A phenylalanine on a short helix lies where the heavy and light chains of this antibody Fv meet their target, a DUF4369 domain-containing protein from Alloprevotella. All structures and binding outcomes here are computed predictions, and none is measured in an assay.

Target: MRVFTTLLLLLISHSINAQQPFKGKFYSKSNHITLVLDLYESSIEVPGYSFLGKMNGYMKGNSSGDLYGVWLIVTHKVQANKATLRFVNDIGADTQEVEFTINSDGTYSYKAIGKNFIKKAIGRRLESIPALLKFELIGD

Starting design: VH: QVQLVQSGAEVKKPGASVKVSCKASGYTFTNHFLHWVRQAPGQGLEWMGYIFPEVGFTKYNEKFKGKATMTSDTSASTAYMELSSLRSDDTAVYYCARFYLGKGVNLYWGQGTTVTVSS VL: DIVMTQSPSTLSASVGDRVTITCKASQSVGSALAWYQQKPGKAPKLLISDATSLESGVPSRFSGSGSGTEFTLTISSLQPDDFATYFCQQWYRSPATFGQGTKLEIK

Co-folded model of the target and the binder:
């Protein structure tokens, strides 16, 4: 009886961890954007902004030209396969609502809601990134 | 032209609570982090936490969790900090300050609110 | 928490003197250090950000130096308006701690 009870507790623990689809490191290959999330607890330390404490995540480009600024998650709401996120920009005072949805093929769809304030830099100009992006989970 | 105007001095007994206000003008209140810092008599400054007013997002210095509650009223461009279960060692000047996240933007400070807790 | 230790706690000097205030961090904070001036009954005023960047409107006699764990605020020629308490603050990691302060007094 002890062996079965211990094994069952271990299986339950693994199942609980496998049910966290909005935790990890996500990458948009087409736009060179990294999104780091933990929507289940504030565990994410934002590089260069550790003084803000641990947060639910951030989004940044591989280089400063890929995404203008670092975008910090200030609210989130998870409903089934969709997370509604609100980002704030680290440089300016802009915010952006985003829907982040798990697709049937295991990829994630990113959809900017309303006006799209998230920009990339092209030389001295700022241009909107696409309102629709695709992300892949690449790590924990 | 950035201004942060705080509520007036308060005298309280131990066990009471107090709510300090910080009214902002000269910038877009909802889109900037607002910090709270305290200074006990004859002592240094202690960072208490911050609020992002648009959505009410807050982070607290662990020392002040359960003691301080930070809120905002975006229609009034006003931040609040409530201190509960006051003790004599909560006697201090309490400051609000605008912190612009990023590159070298000045912190603008309120004038401070003196809270005195005595029996 | 990152402990910020200032020295000296009190400094007496005359108008025209060069004064130096030191701030030491218990671990590296890179360049994420600010210096504030506070006069009696007033809110702190930002002097220097990012260890060395002089804030707009601050007299050029103020300068900051250092990185990592040791930082210095220098006033090259002390003026009567410089009587105040000076604080360093790290904003590298939460909580954003301050030094205990250095009171600058004129002889």
């Amino acid at each position: 009886m002890r062996v079965f009870t211990t094994l069952l507790l271990l299986l339950i623990s693994h199942s609980i961890n496998a049910q966290q689809p909005f935790k990890g490191k996500f990458y948009s290959k087409s736009n060179h954007i990294t999104l780091v999330l933990d929507l289940y607890e504030s565990s994410i330390e934002v590089p260069g902004y550790s003084f803000l404490g641990k947060m639910n995540g951030y989004m940044k480009g591989n280089s400063s030209g890929d995404l203008y600024g670092v975008w910090l998650i200030v609210t989130h709401k998870v409903q089934a396969n969709k997370a509604t996120l609100r980002f704030v920009n680290d440089i300016g005072a802009d915010t952006q609502e985003v829907e982040f949805t798990i697709n049937s093929d295991g990829t994630y769809s990113y959809k900017a809601i309303g006006k799209n304030f998230i920009k990339k830099a092209i030389g001295r100009r700022l241009e909107s990134i696409p309102a629709l992006l695709k992300f892949e989970l690449i790590g924990d | 032209q950035v201004q942060l105007v705080q509520s007036g001095a308060e005298v309280k007994k131990p066990g009471a609570s107090v709510k300090v206000s910080c009214k902002a003008s000269g910038y877009t209140f909802t889109n900037h982090f607002l910090h709270w810092v305290r200074q006990a008599p004859g002592q240094g400054l202690e960072w208490m936490g911050y609020i992002f007013p648009e959505v009410g997002f807050t982070k607290y210095n662990e020392k002040f969790k359960g003691k301080a509650t930070m809120t905002s009223d975006t229609s009034a461009s006003t931040a609040y900090m409530e201190l509960s279960s006051l003790r004599s060692d909560d006697t201090a000047v309490y400051y609000c300050a605008r912190f612009y996240l990023g590159k070298g933007v000045n912190l603008y400070w309120g004038q401070g609110t003196t809270v005195t807790v005595s029996s | 928490d990152i402990v910020m230790t200032q020295s000296p706690s009190t400094l007496s000097a005359s108008v025209g003197d060069r004064v130096t205030i030191t701030c030491k961090a218990s671990q590296s904070v890179g360049s994420a250090l600010a210096w504030y001036q506070q006069k009696p009954g007033k809110a702190p005023k930002l002097l220097i950000s990012d260890a060395t960047s002089l804030e707009s409107g601050v007299p050029s006699r103020f300068s900051g130096s250092g990185s990592g764990t040791e930082f210095t605020l220098t006033i090259s020629s002390l003026q009567p308006d410089d009587f105040a308490t000076y604080f360093c603050q790290q904003w590298y990691r939460s909580p954003a701690t301050f030094g205990q302060g250095t009171k600058l007094e004129i002889k």

The phenylalanine is target F51. The site runs from F51 and its neighbor L52 across strand residues L72, V74 and V88 to another short helix bearing D90. Antibody residues are marked VH or VL and numbered sequentially along each chain. Each candidate is compared with the parent sequence, the best design so far.

Problem: What does VH F57→D do in CDR-H2?

Solution: It is predicted to weaken binding greatly. VH F57 rests against target M55 and V74, whereas the aspartate candidate yields no reliable pose. A small, charged side chain probably suits this hydrophobic patch poorly.

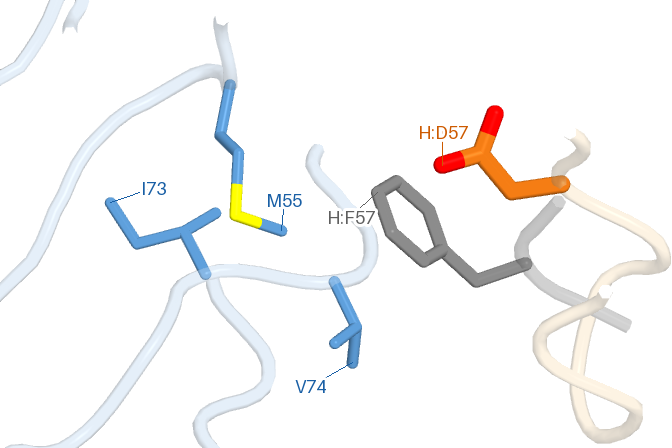
VH F57→D, with the old side chain in gray, the new one in orange, and target M55, I73 and V74 in blue. Here and below, any dashes link polar atoms that lie close in one sampled model; some don't hold up in repeat predictions, and the text doesn't count them.

Problem: How does VL R93→S fare in CDR-L3?

Solution: The predicted effect is negative. Arginine forms a salt bridge with target E45, while serine only grazes target S50 and F51. VH H32 gains a contact with target A93, apparently too little to replace the charge pair.

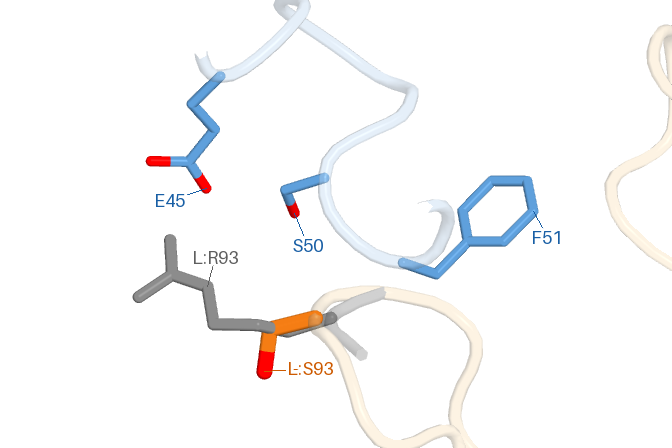
VL R93→S near target E45, S50 and F51.

Problem: What about VH L101→V in CDR-H3 together with VL S94→Q in CDR-L3?

Solution: The pair is computed to be unfavorable. VH L101 nestles among target Y49, L52, L72 and D90, while VL S94 touches target F51 and shares a backbone hydrogen bond with target S50. Valine may be too short or glutamine too bulky, but the candidate's pose is uncertain and neither substitution is tested alone.

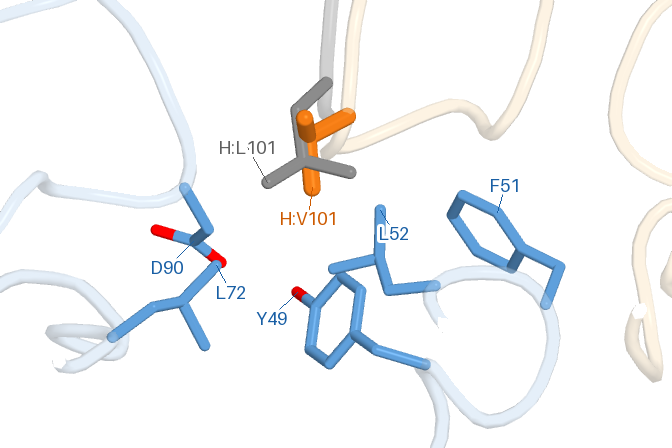
VH L101→V among target Y49, F51, L52, L72 and D90.

Problem: What follows from VH Y50→L in CDR-H2?

Solution: This candidate is inferior by the score. Tyrosine lies against target L52 and hydrogen-bonds to its backbone. Leucine cannot form that bond and hardly reaches the residue, which likely explains the loss.

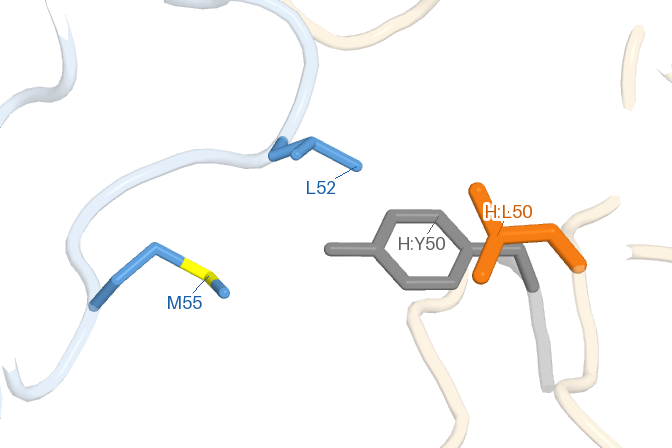
VH Y50→L beside target L52 and M55.

Problem: What happens when VL R93→S is paired with VL A96→P, both in CDR-L3?

Solution: The predicted effect is about neutral, and the parent sequence stays. Serine again gives up the salt bridge to target E45. Proline brushes target F51, where alanine has no steady contact. Since the serine substitution alone is unfavorable, proline seems to compensate, perhaps by stiffening the loop.

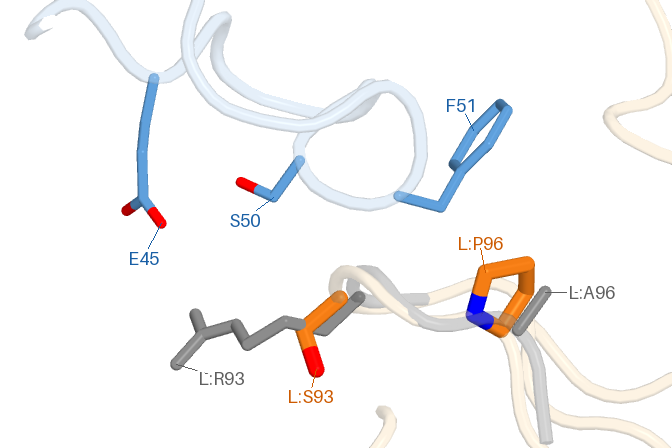
VL R93→S and VL A96→P with target E45, S50 and F51.

Problem: How does VH Y50→A compare?

Solution: It is predicted to weaken binding. Alanine has neither the ring nor the hydroxyl with which tyrosine engages target L52, and the antibody can no longer be placed with confidence. As with leaucine's aliphatic side chain, the missing tyrosine contacts are the likely cause.

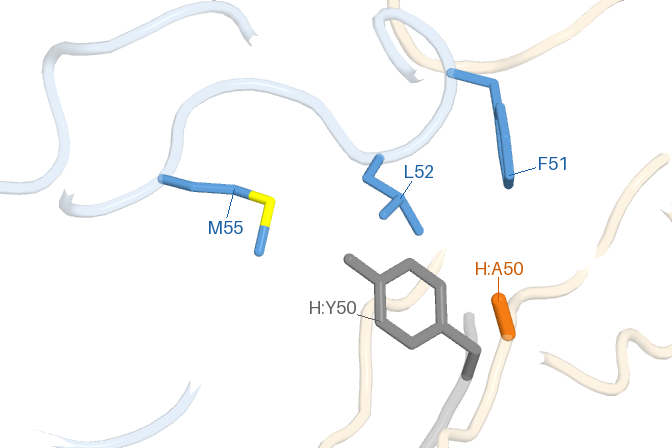
VH Y50→A near target F51, L52 and M55.

Problem: What comes of VH L101→R in CDR-H3 with VL V29→I in CDR-L1?

Solution: The pair is predicted to strengthen binding, and both substitutions enter the parent sequence. Arginine leaves leucine's contacts with target Y49, L52 and L72 and lies along target D90 and I91, while VH F99 picks up target L52. A positive charge near the aspartate plausibly helps. Neither residue at VL 29 makes steady target contact, but an indirect contribution cannot be excluded.

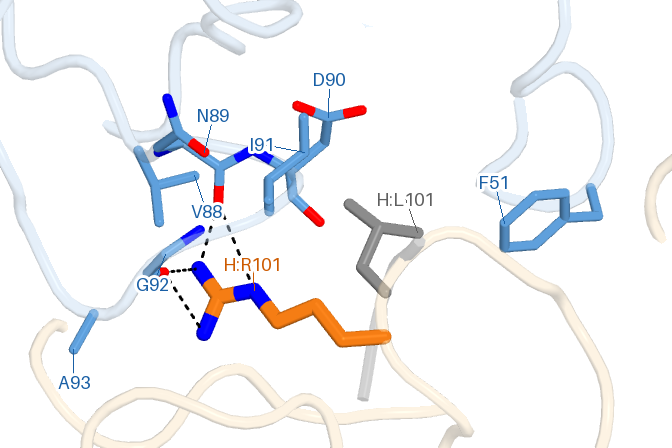
VH L101→R with target F51 and the stretch from V88 to A93.

Problem: What is the effect of VH Y50→F?

Solution: It is computed to be strongly unfavorable. Removing the hydroxyl removes the hydrogen bond to the target L52 backbone, and the antibody adopts a different pose, with the ring against target D90, I91 and G92. Leucine, alanine and phenylalanine all lack that hydroxyl, suggesting that it helps anchor the interface.

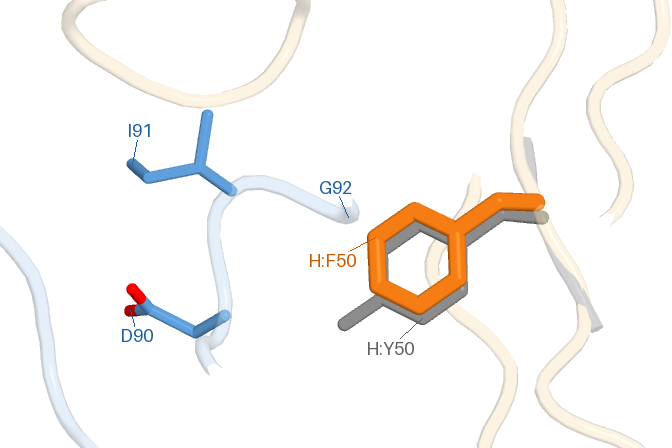
VH Y50→F near target D90, I91 and G92, with the old binder laid onto the new pose.

Problem: How do VH F33→V in CDR-H1 and VH R101→S in CDR-H3 fare together?

Solution: The candidate is far inferior by the score. In the parent sequence, VH F33 contacts target L52, and VH R101 contacts target D90 and I91. The pose now changes, putting valine by target G92 and serine by target F117. Shrinking both side chains may remove support for the original arrangement, though their effects cannot be separated.

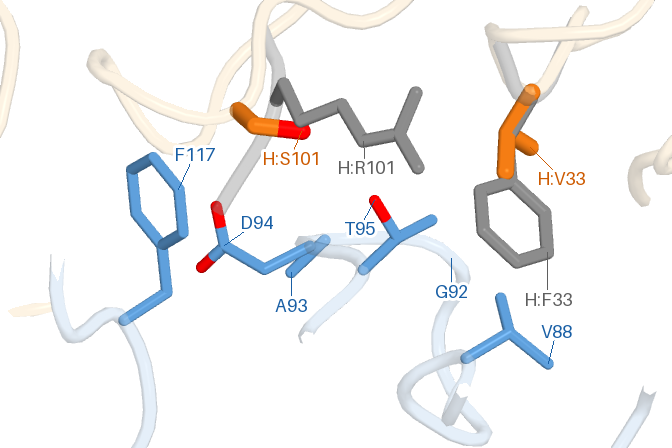
VH F33→V and VH R101→S near target V88, G92 to T95 and F117, with the old binder laid onto the new pose.

Problem: What does VL R93→K do?

Solution: Predicted binding is essentially unchanged, so arginine stays. Lysine makes only glancing contact with target E45, S50 and F51, without arginine's salt bridge. Given the cost of serine alone, a positive charge near target E45 may matter more than an exact pairing.

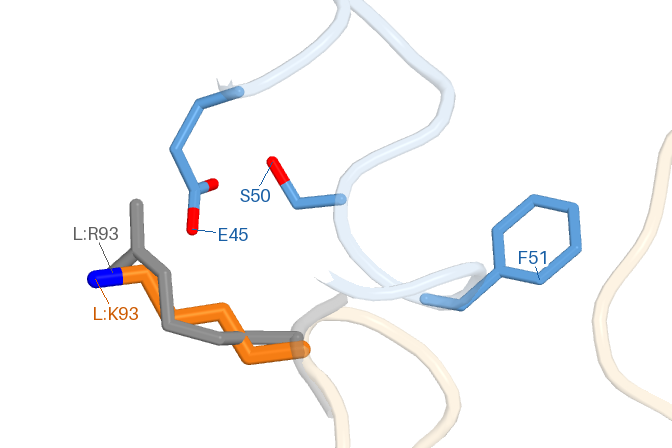
VL R93→K beside target E45, S50 and F51.

Problem: What happens with VH N31→K in CDR-H1?

Solution: The predicted effect is positive, and lysine is carried forward. Asparagine touches target A93 and hydrogen-bonds to its backbone. Lysine keeps the packing but bonds to target T95 instead, so its longer reach appears to suit this strand.

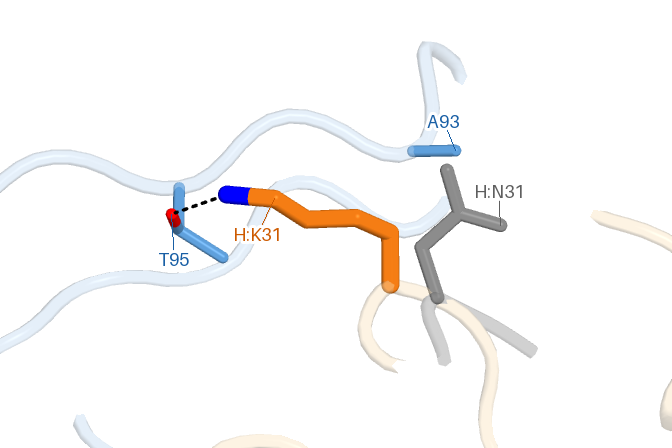
VH N31→K with target A93 and T95.

Problem: How does VH K31→D combined with VL R93→S compare?

Solution: The combination is predicted to weaken binding sharply. Aspartate still touches target A93 but loses the hydrogen bond to target T95, and serine loses the salt bridge to target E45. Serine alone is unfavorable in an earlier parent sequence, so aspartate may add to the cost, but its share is unknown.

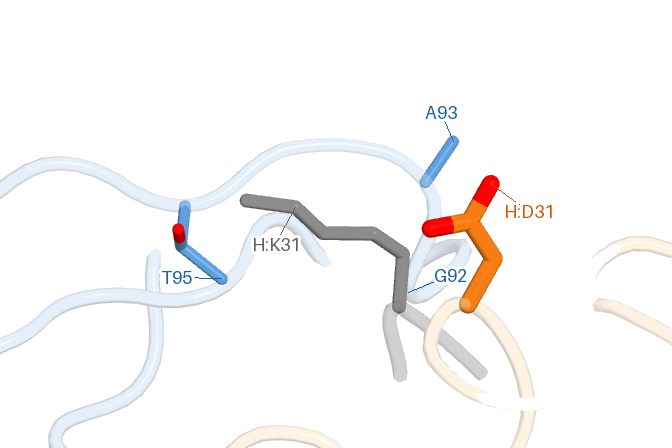
VH K31→D near target G92, A93 and T95.

Problem: What follows from VH F99→R in CDR-H3?

Solution: It is computed to be highly favorable and joins the parent sequence. Phenylalanine sits against target F51 and L52. Arginine keeps the first of these contacts and adds a salt bridge to target D90. The gain probably comes from one side chain offering both a surface for the aromatic ring and a charge for the aspartate.

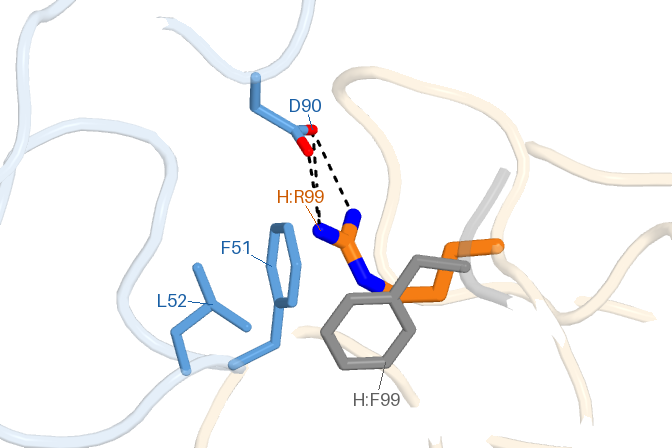
VH F99→R among target F51, L52 and D90.

Problem: What is the effect of VH G104→F in CDR-H3?

Solution: The predicted effect is strongly negative, so glycine stays. Phenylalanine presses against target F51, which glycine only skims, but VH H32 loses target A93 and VH F33 loses target L52 and V88. The added bulk seems to buy a local contact by displacing CDR-H1.

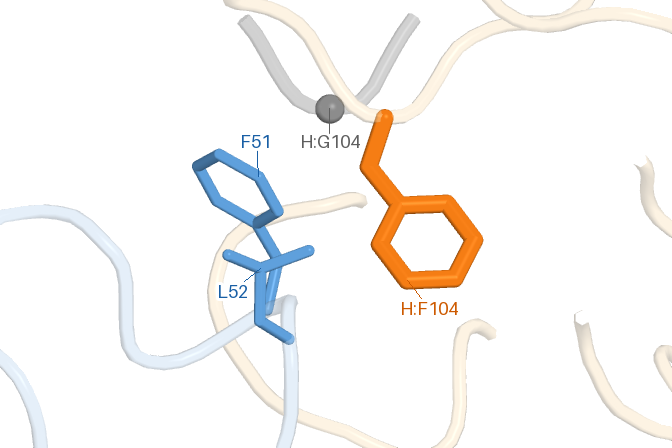
VH G104→F beside target F51 and L52.

The best design in the series carries VH N31→K, VH F99→R, VH L101→R and VL V29→I. It is far superior to the start by the score, and its interface is predicted with confidence.

Final design: VH: QVQLVQSGAEVKKPGASVKVSCKASGYTFTKHFLHWVRQAPGQGLEWMGYIFPEVGFTKYNEKFKGKATMTSDTSASTAYMELSSLRSDDTAVYYCARRYRGKGVNLYWGQGTTVTVSS VL: DIVMTQSPSTLSASVGDRVTITCKASQSIGSALAWYQQKPGKAPKLLISDATSLESGVPSRFSGSGSGTEFTLTISSLQPDDFATYFCQQWYRSPATFGQGTKLEIK

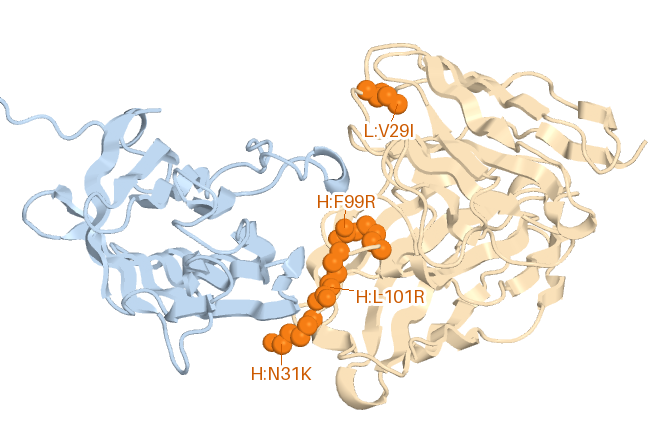
The whole final complex, with the target in pale blue, the binder in pale orange, and side chains that differ from the start as orange spheres.

The predictions favor a binder that covers this target's hydrophobic surface while pairing with the polar groups around it. VL W91 and VL S94 meet target F51, while VH F33, F52, V55 and F57 cover the strand face, including target L72, V74 and V88. At VH 50 the preference is tyrosine, with its ring on target L52 and its hydroxyl bonded to the backbone.

Long, positive side chains are favored at several positions. The clearest is arginine at VH 99, spanning target F51 and D90. Lysine at VH 31 reaches target T95, and arginine or lysine suits VL 93 near target E45. VH R101, supported only as part of a pair, ends up against target I91 and bonded to its backbone. Charge preference is local, however: acidic VH E54 pairs with target R86.

The predictions argue against aspartate at VH 57, losing the hydroxyl at VH 50, serine at VL 93 without compensation, and shrinking VH 33 and VH 101 together. They also favor keeping VH 104 small, since extra contact with target F51 there comes at the expense of packing elsewhere.